The target is a helix-hairpin-helix domain-containing protein from Actinomycetota, or possibly one domain of it. The binder is a nanobody of 120 residues. Every structure and binding effect described here is computed, and none is measured.

Target sequence: MKKPKKSNQDLDISQAELDRYESLDREWREYGISAPARRALVDAKLYKVSDLRKISQSDLEDLHGMGKSAVARLKVLMNAKKIKFLP

Starting nanobody: QVQLQESGGGLVQPGGSLRLSCAASGLTFTGVTASWYRQAPGKERELVATTFGPDGITQYADSVKGRFTISRDNAKNTVSLQMNSLKPEDTAVYYCNLKRYYYYGSEEYWGQGTQVTVSS

Computed backbone of the complex, before any changes:
């Protein structure tokens, strides 16, 4: 049985992580959400507009990478789809 | 090379209507967020209307709600702004704006503007 020599230490975690975000953030890209905000949403396990029911407004605003313009866009989108934050 | 051409501006009496059009060349229009901005003399440029998302969600400034309607035609690469019940305070240069989001960033384009003047 061959042991991998240093292969685990040289993993391209960055490329694998980029591929993961790209596969998960499509709906956010379609609605024009900025890259930092899309990463924040995916890290919080929010992949669809309907998932915003799972978070409060204050918690959303506190996510790292969630800027004011992104929050404003998300609120317009939520209103159009009749989705509300957690109380 | 992406180019935006606005048209439809002009002089109109209060209560009148105008329809602005913005034709885009050099890009695929699907997947872009399309907006109209305006700037009156001595004031900052402000968002008037935007349409975004695959289902065409719209957003309007409070001052134009119920009077202005943004629409888009992806086949013709155009976005339009129907402006009804115009008021003197609507007088401004109107700018077309297109923005596309990629995973790594965004592209943003502006037209040169078209003058709308509402005066009796």
């Amino acid at each position: 049985m061959k042991k991998p020599k240093k292969s685990n230490q040289d993993l391209d975690i960055s490329q694998a992580e980029l591929d993961r975000y790209e596969s998960l953030d499509r709906e956010w890209r379609e609605y024009g959400i900025s890259a930092p905000a899309r990463r924040a949403l995916v890290d919080a396990k929010l992949y669809k507009v309907s998932d915003l029911r799972k978070i409060s407004q204050s918690d959303l605003e506190d996510l790292h990478g969630m800027g004011k313009s992104a929050v404003a866009r998300l609120k317009v989108l939520m209103n159009a789809k009749k989705i509300k934050f957690l109380p | 090379q992406v180019q935006l051409q606005e048209s439809g501006g002009g002089l109109v009496q209060p209560g009148g209507s105008l329809r602005l059009s913005c034709a885009a060349s050099g890009l695929t229009f699907t997947g872009v967020t399309a907006s109209w901005y305006r700037q009156a003399p001595g004031k900052e440029r402000e968002l008037v209307a935007t349409t975004f998302g695959p289902d065409g969600i719209t957003q309007y400034a409070d001052s134009v709600k119920g009077r202005f309607t943004i629409s888009r035609d992806n086949a013709k690469n155009t976005v339009s702004l129907q402006m009804n019940s115009l008021k003197p305070e609507d007088t401004a240069v109107y700018y077309c704006n297109l923005k596309r989001y990629y995973y790594y960033g965004s592209e943003e384009y502006w037209g040169q503007g078209t003058q709308v003047t509402v005066s009796s």

The site spans helices and loops. At the start, the nanobody's CDR2 loop lies against the target's Tyr31 and the helix carrying Arg73, Val76, Ala80 and Lys81. CDR3 reaches the Gly32–Ser34 loop, Leu18, Tyr21 and Arg38. Numbering is sequential along each chain, not by an antibody scheme.

Each round makes replacements in the parent, the best design so far. Replaced residues are always the nanobody's, and the partners they touch are the target's.

Does valine in place of Thr33, with arginine in place of Tyr103, affect binding?

Result: It seems to: predicted binding improves. In CDR1, Val33 rests against Arg73, which threonine only grazed. In CDR3, Arg103 trades tyrosine's packing against Leu18 and Tyr21 for salt bridges to Asp19 and Glu22, keeping the backbone hydrogen bond to Arg38. A positive charge plausibly suits this acidic patch, though either replacement could be responsible. Both enter the parent.

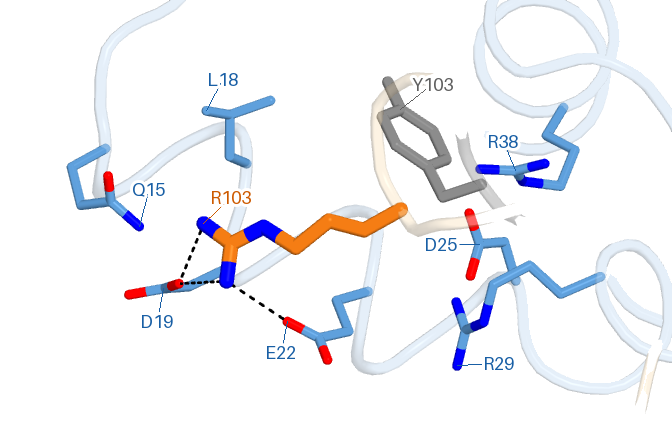
Arginine (orange) in place of Tyr103 (gray), with target residues including Leu18, Asp19, Glu22 and Arg38 in blue. In every panel, a dashed line is a polar contact in that particular model; some don't hold up in repeat predictions, and the text doesn't count them.

How do tryptophan in place of Asp55 and threonine in place of Tyr101 change affinity?

Result: They probably lower it sharply, and the parent stays. The variant cannot be placed reliably on the target. In the parent, CDR2's Asp55 hydrogen-bonds to Tyr31 and forms a salt bridge with Lys81, while CDR3's Tyr101 covers the Gly32–Ser34 loop. Losing either the charge or the broad ring could be costly.

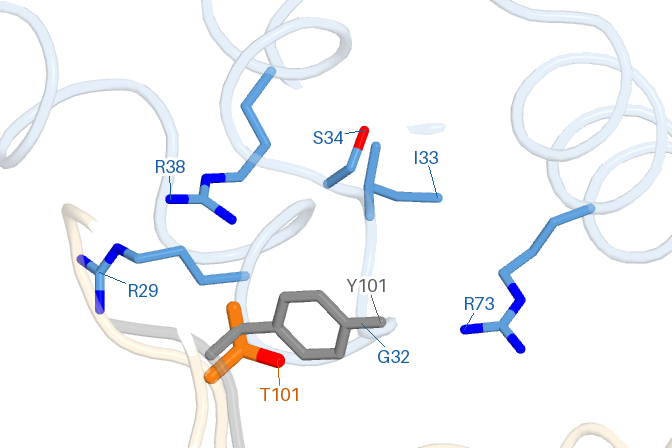
Threonine in place of Tyr101, near the target's Gly32, Ile33 and Ser34.

Will the target be bound less tightly with leucine in place of Pro54 and serine in place of Asp55?

Result: Yes, much less tightly in the prediction, so neither is kept. No dependable binding position emerges. Pro54 nestles against the target's Glu30 and Tyr31, and its rigid ring may shape CDR2. Serine can hydrogen-bond but lacks the charge to pair with Lys81.

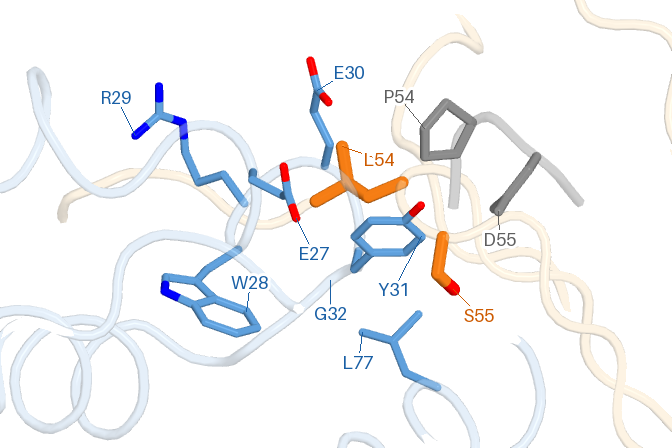
Leucine in place of Pro54 and serine in place of Asp55, laid onto the parent's pose near the target's Glu30 and Tyr31.

Does tryptophan in place of Tyr102, with proline in place of Arg103, affect binding?

Result: It doesn't appear to: predicted binding is about the same, and the parent stands. Trp102 loses tyrosine's contact with Pro4. Pro103 gives up the salt bridges but lies against Glu22 and Arg29. Both positions keep their backbone hydrogen bonds to Arg38, which suggests the main chain does much of the work here and the salt bridges are not indispensable.

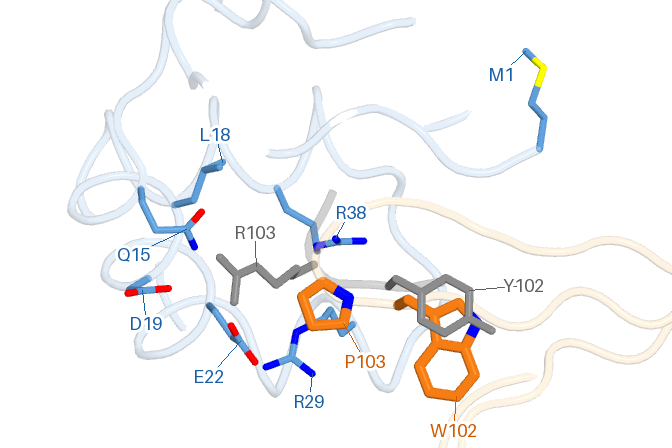
Tryptophan in place of Tyr102 and proline in place of Arg103, near the target's Glu22, Arg29 and Arg38.

How do lysine in place of Ile57 and aspartate in place of Tyr104 change affinity?

Result: They probably lower it greatly, and both are dropped. Where this variant sits is uncertain. CDR2's Ile57 had filled a largely nonpolar patch formed by Tyr31, Leu77 and Ala80, and CDR3's Tyr104 had leaned on Lys3 and Leu18. Lysine may be a poor match for that patch, especially with the target's Lys81 nearby.

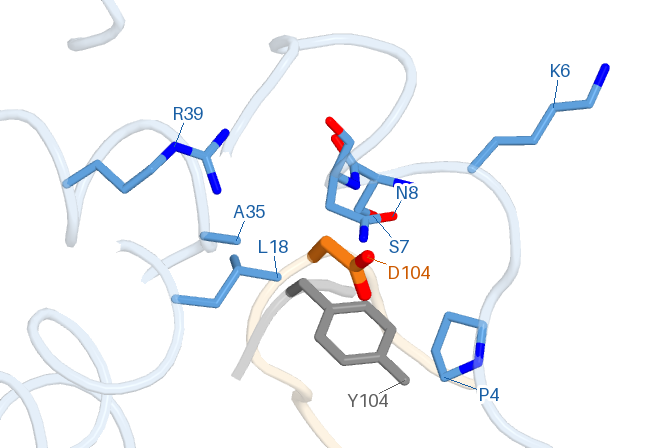
Aspartate in place of Tyr104, laid onto the parent's pose near the target's Lys6, Leu18 and Ala35.

Will the target be bound less tightly with leucine in place of Tyr102 and serine in place of Tyr104?

Result: No, it is predicted to be bound more tightly, and this becomes the parent. Leu102 drops the Pro4 contact but keeps the backbone bond to Arg38. Ser104 leaves Lys3 and Leu18 and only brushes Ala35 and Arg38. Nearby, the nanobody's Tyr101 gains a hydrogen bond to the target's Arg73. Shedding the bulky rings may let CDR3 settle better.

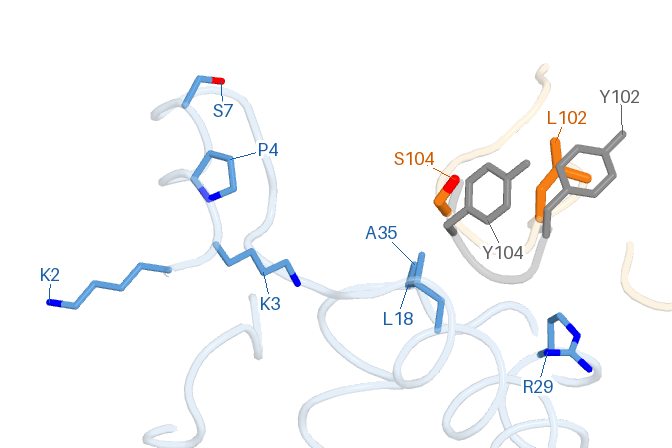
Leucine in place of Tyr102 and serine in place of Tyr104, near the target's Lys3, Pro4, Leu18 and Ala35.

Does tyrosine in place of Phe52, with valine in place of Asp55, affect binding?

Result: It seems to: predicted binding weakens drastically, and the parent is unchanged. The model finds no convincing fit. CDR2's Phe52 sits among Tyr31, Arg73 and Val76, where an added hydroxyl may lack room. Valine can make neither Asp55's hydrogen bond nor its salt bridge.

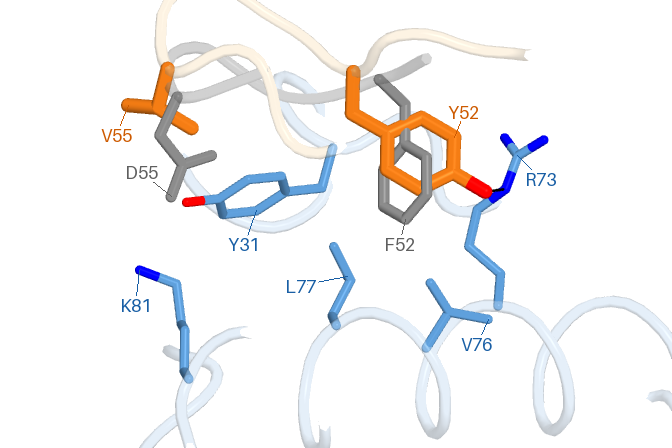
Tyrosine in place of Phe52 and valine in place of Asp55, near the target's Tyr31, Arg73, Val76 and Lys81.

How do tyrosine in place of Pro54 and serine in place of Arg103 change affinity?

Result: They probably reduce it steeply, so both are discarded. Tyr54 only skims Glu30 and loses Tyr31. Ser103 still touches Glu22 and bonds to Arg38, but loses Leu18 and the salt bridges. The nanobody's Val33 and Tyr101 also let go of Arg73. Since an earlier variant managed without those bridges, position 54 is the stronger suspect.

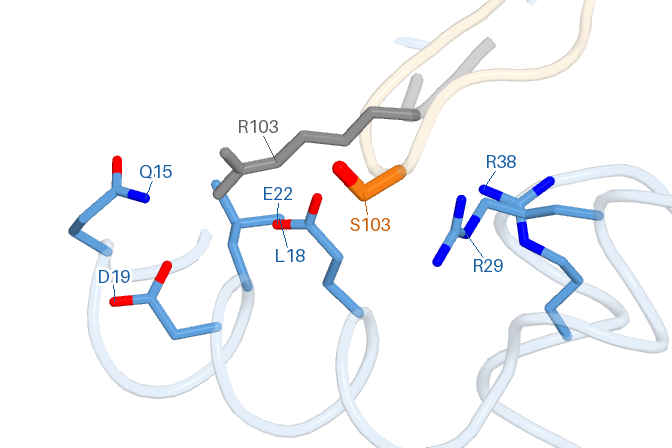
Serine in place of Arg103, near the target's Leu18, Asp19, Glu22 and Arg38.

Will the target be bound less tightly with tyrosine in place of Val33 and lysine in place of Pro54?

Result: Yes, far less tightly by prediction, and the parent remains. The complex has no trustworthy arrangement. Tyrosine may be too large where Val33 meets Arg73, and flexible lysine is unlikely to reproduce proline's compact fit against Glu30 and Tyr31.

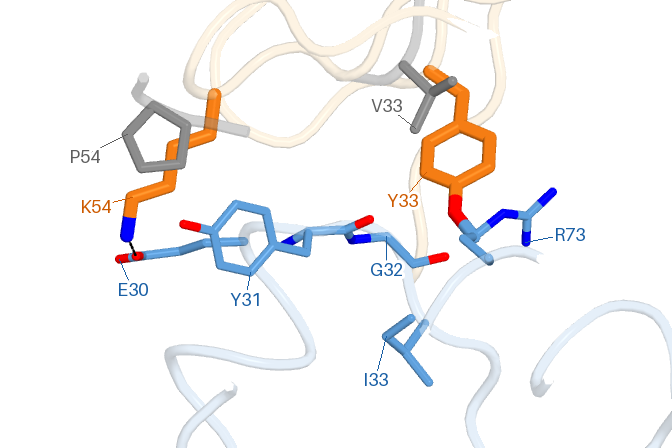
Tyrosine in place of Val33 and lysine in place of Pro54, near the target's Glu30, Tyr31 and Arg73.

Does methionine in place of Gln59, with isoleucine in place of Tyr101, affect binding?

Result: It seems to: computed binding weakens greatly, and neither carries forward. In CDR2, Met59 touches Val76 just as glutamine did. Ile101 keeps Gly32 and reaches Arg29, but loses Ser34 and the hydrogen bond to Arg73. That points toward tyrosine's ring and hydroxyl, without proving it.

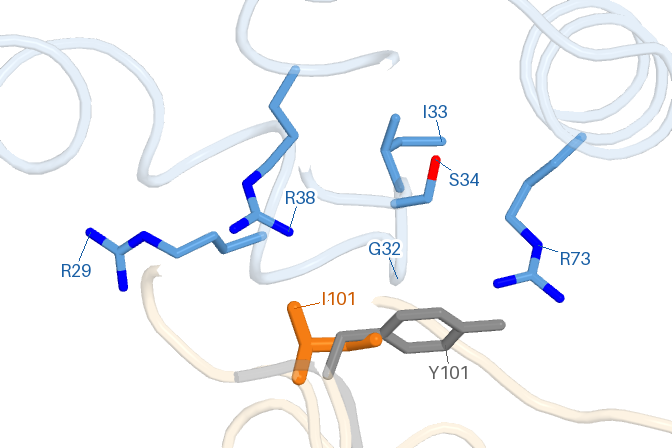
Isoleucine in place of Tyr101, near the target's Arg29, Gly32, Ser34 and Arg73.

How do aspartate in place of Gly31 and isoleucine in place of Gly53 change affinity?

Result: They probably cut it severely, and the parent is retained. No credible placement is found. CDR1's Gly31 had lightly touched Arg29 and Glu30, and CDR2's Gly53 had skirted Glu30 and Tyr31. Aspartate could be repelled by Glu30, while isoleucine could crowd a close backbone approach.

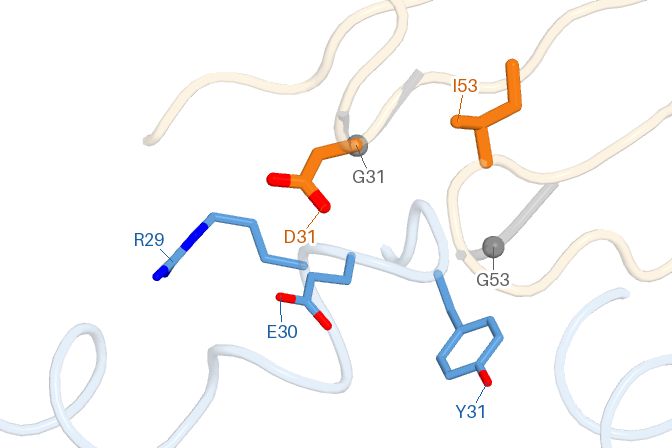
Aspartate in place of Gly31 and isoleucine in place of Gly53, laid onto the parent's pose near the target's Arg29, Glu30 and Tyr31.

Will the target be bound less tightly with phenylalanine in place of Gly31 and tyrosine in place of Ser106?

Result: No, the prediction is for much tighter binding, and both join the parent. Phe31 spreads across Arg26, Arg29 and Glu30, whose long side chains offer a ring plenty of surface. CDR3's Tyr106 only grazes Lys6 and Ser7, where serine had no steady partner, so Phe31 is the likelier contributor.

Elsewhere, the nanobody's Tyr101 gains a backbone hydrogen bond to Arg29, and Ser104 meets Asp10. Its Val33, Phe52 and Ile57 lose their contacts with Arg73, Val76 and Leu77, respectively.

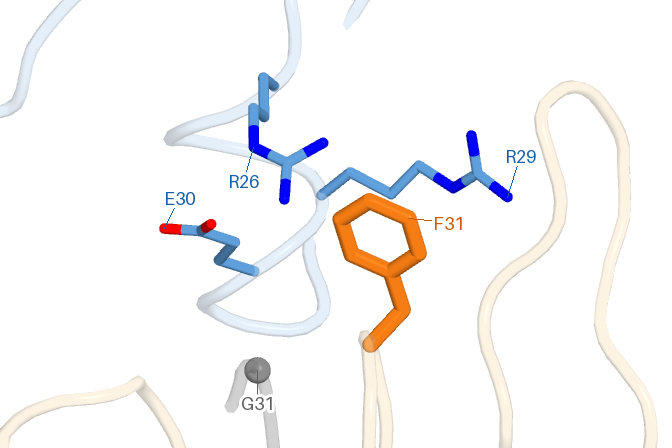
Phenylalanine in place of Gly31, beside the target's Arg26, Arg29 and Glu30.

Does valine in place of Ile57, with tyrosine in place of Leu102, affect binding?

Result: It seems to: predicted binding weakens, so the parent holds. Val57 keeps Ala80 and adds Leu77, and Tyr102 retains the backbone bond to Arg38. The nanobody's Tyr101, however, loses its backbone bond to Arg29. The contacts at the replaced positions don't explain the decline.

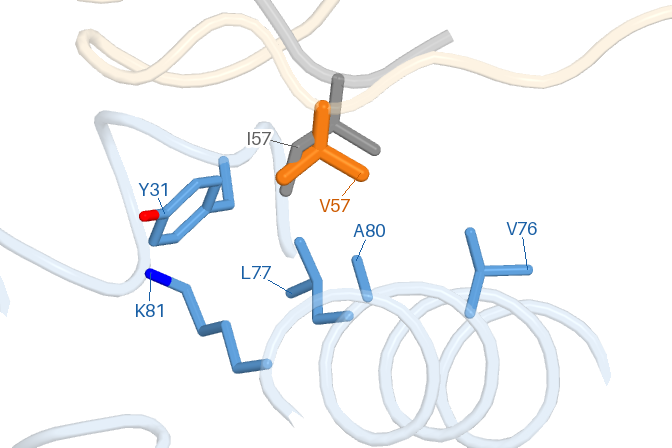
Valine in place of Ile57, near the target's Leu77 and Ala80.

How do tryptophan in place of Arg103 and aspartate in place of Tyr106 change affinity?

Result: They probably lower it, and neither is adopted. Trp103 still lies against Leu18 and Glu22, but loses the salt bridges and the hydrogen bonds to Gln15 and Arg38. Asp106 gains a salt bridge with Arg38 and a hydrogen bond to Ala35's backbone. These apparently cannot offset the losses, which include the nanobody's Tyr101 bond to Arg29 and Ser104 contact with Asp10.

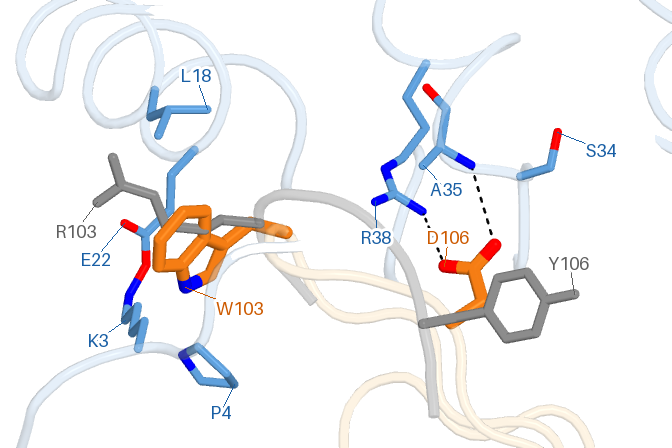
Tryptophan in place of Arg103 and aspartate in place of Tyr106, near the target's Leu18, Glu22, Ala35 and Arg38.

Will the target be bound less tightly with glycine in place of Phe31 and alanine in place of Gly53?

Result: Yes, modelled binding is far weaker, and the parent stays. Gly31 has no lasting contact where the ring covered Arg26, Arg29 and Glu30. Ala53 loses glycine's backbone-to-backbone hydrogen bond with Glu30, so even a methyl group may be too much. The nanobody shifts, gaining contacts along the target's Arg73–Lys81 helix but losing others at Arg29 and Asp10.

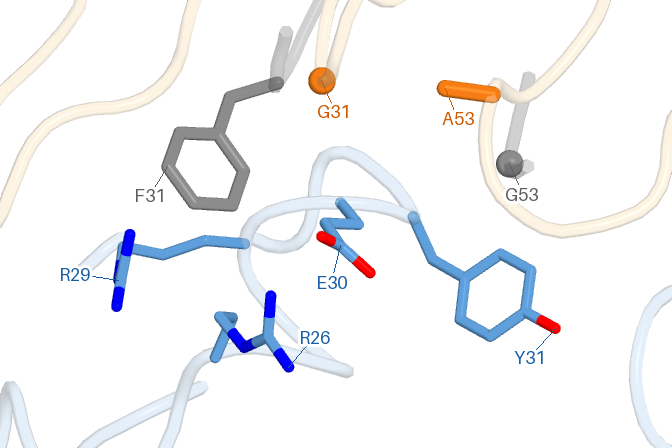
Glycine in place of Phe31 and alanine in place of Gly53, near the target's Arg26, Arg29 and Glu30.

Does leucine in place of Phe52, with lysine in place of Tyr109, affect binding?

Result: It seems to: predicted binding falls a long way, and both are left behind. Leu52 keeps Arg73 but no longer reaches Tyr31 or Leu77. In CDR3, Lys109 loses tyrosine's faint contact with Lys2. The nanobody's Phe31 also slips off Arg26 and Arg29, and Pro54 off Glu30, suggesting that the ring at 52 helps seat its neighbors.

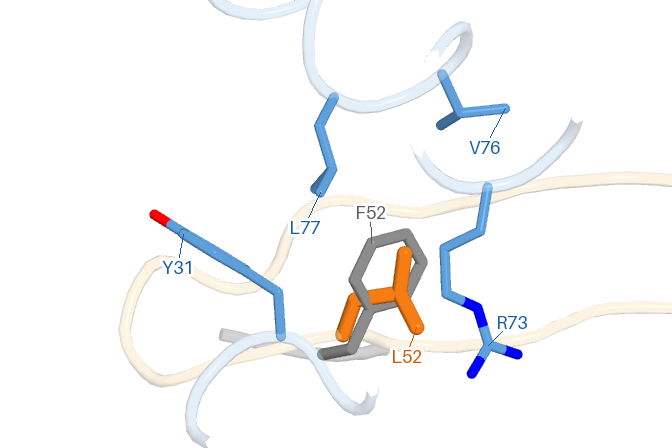
Leucine in place of Phe52, near the target's Tyr31, Arg73 and Leu77.

How do serine in place of Gly105 and methionine in place of Tyr109 change affinity?

Result: They probably lower it substantially, so the parent is kept. Ser105 loses glycine's backbone hydrogen bond to Asp10 and merely brushes Lys6 and Ala35, perhaps because this part of CDR3 needs glycine's flexibility. Met109 finds no steady partner. Tyr109 may matter more than its light touch on Lys2 implies, since both variants lacking it fare badly.

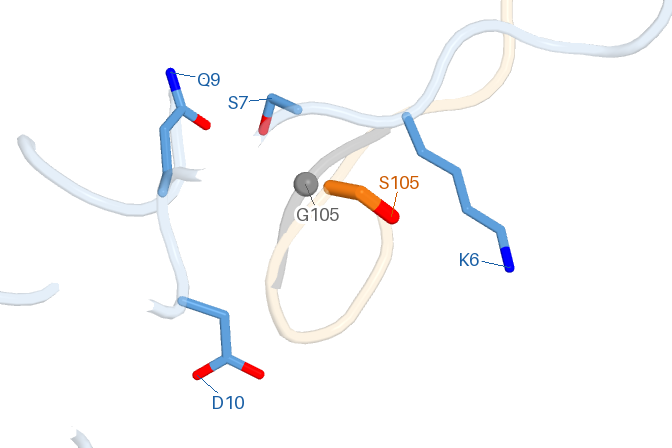
Serine in place of Gly105, near the target's Lys6 and Asp10.

The best design overall is the parent from round 12, carrying Phe31, Val33, Leu102, Arg103, Ser104 and Tyr106. It is predicted to bind far better than the starting nanobody, with a confidently modelled interface.

Final nanobody: QVQLQESGGGLVQPGGSLRLSCAASGLTFTFVVASWYRQAPGKERELVATTFGPDGITQYADSVKGRFTISRDNAKNTVSLQMNSLKPEDTAVYYCNLKRYLRSGYEEYWGQGTQVTVSS

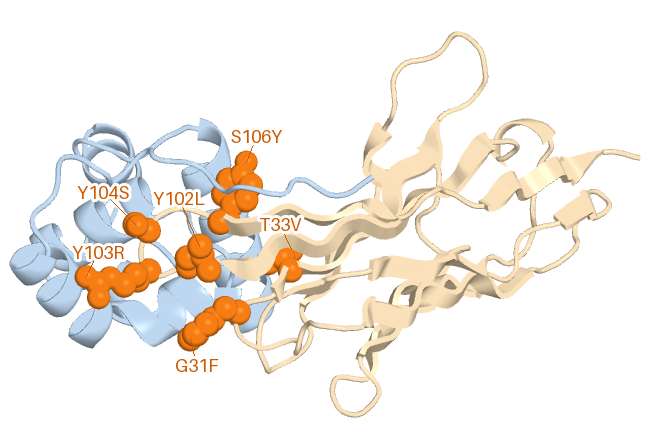
The final complex, with the target pale blue, the nanobody pale orange and the side chains that differ from the start as orange spheres.

What does this target want? Replacements came in pairs, so preferences at single positions are inferences. The predictions favor aromatic rings at nanobody positions 31, 52 and 101: phenylalanine across the target's Arg26, Arg29 and Glu30, phenylalanine among Tyr31, Arg73 and Leu77, and tyrosine over Gly32 and Ile33. In CDR2 they also favor Gly53 for its backbone bond, compact Pro54, acidic Asp55 facing Tyr31 and Lys81, and nonpolar Ile57 against Ala80.

In CDR3, they favor backbone bonds from positions 102 and 103 to the target's Arg38, with leucine at 102 and arginine at 103 facing Asp19 and Glu22, although a variant with proline at 103 holds level. Small, neutral Ser104 and Gly105 suit the approach to Asp10. The predictions argue against adding side chains at 53 or 105, acidic residues at 31 or 104, lysine at 57, and giving up Pro54, Asp55, Tyr101 or Tyr109.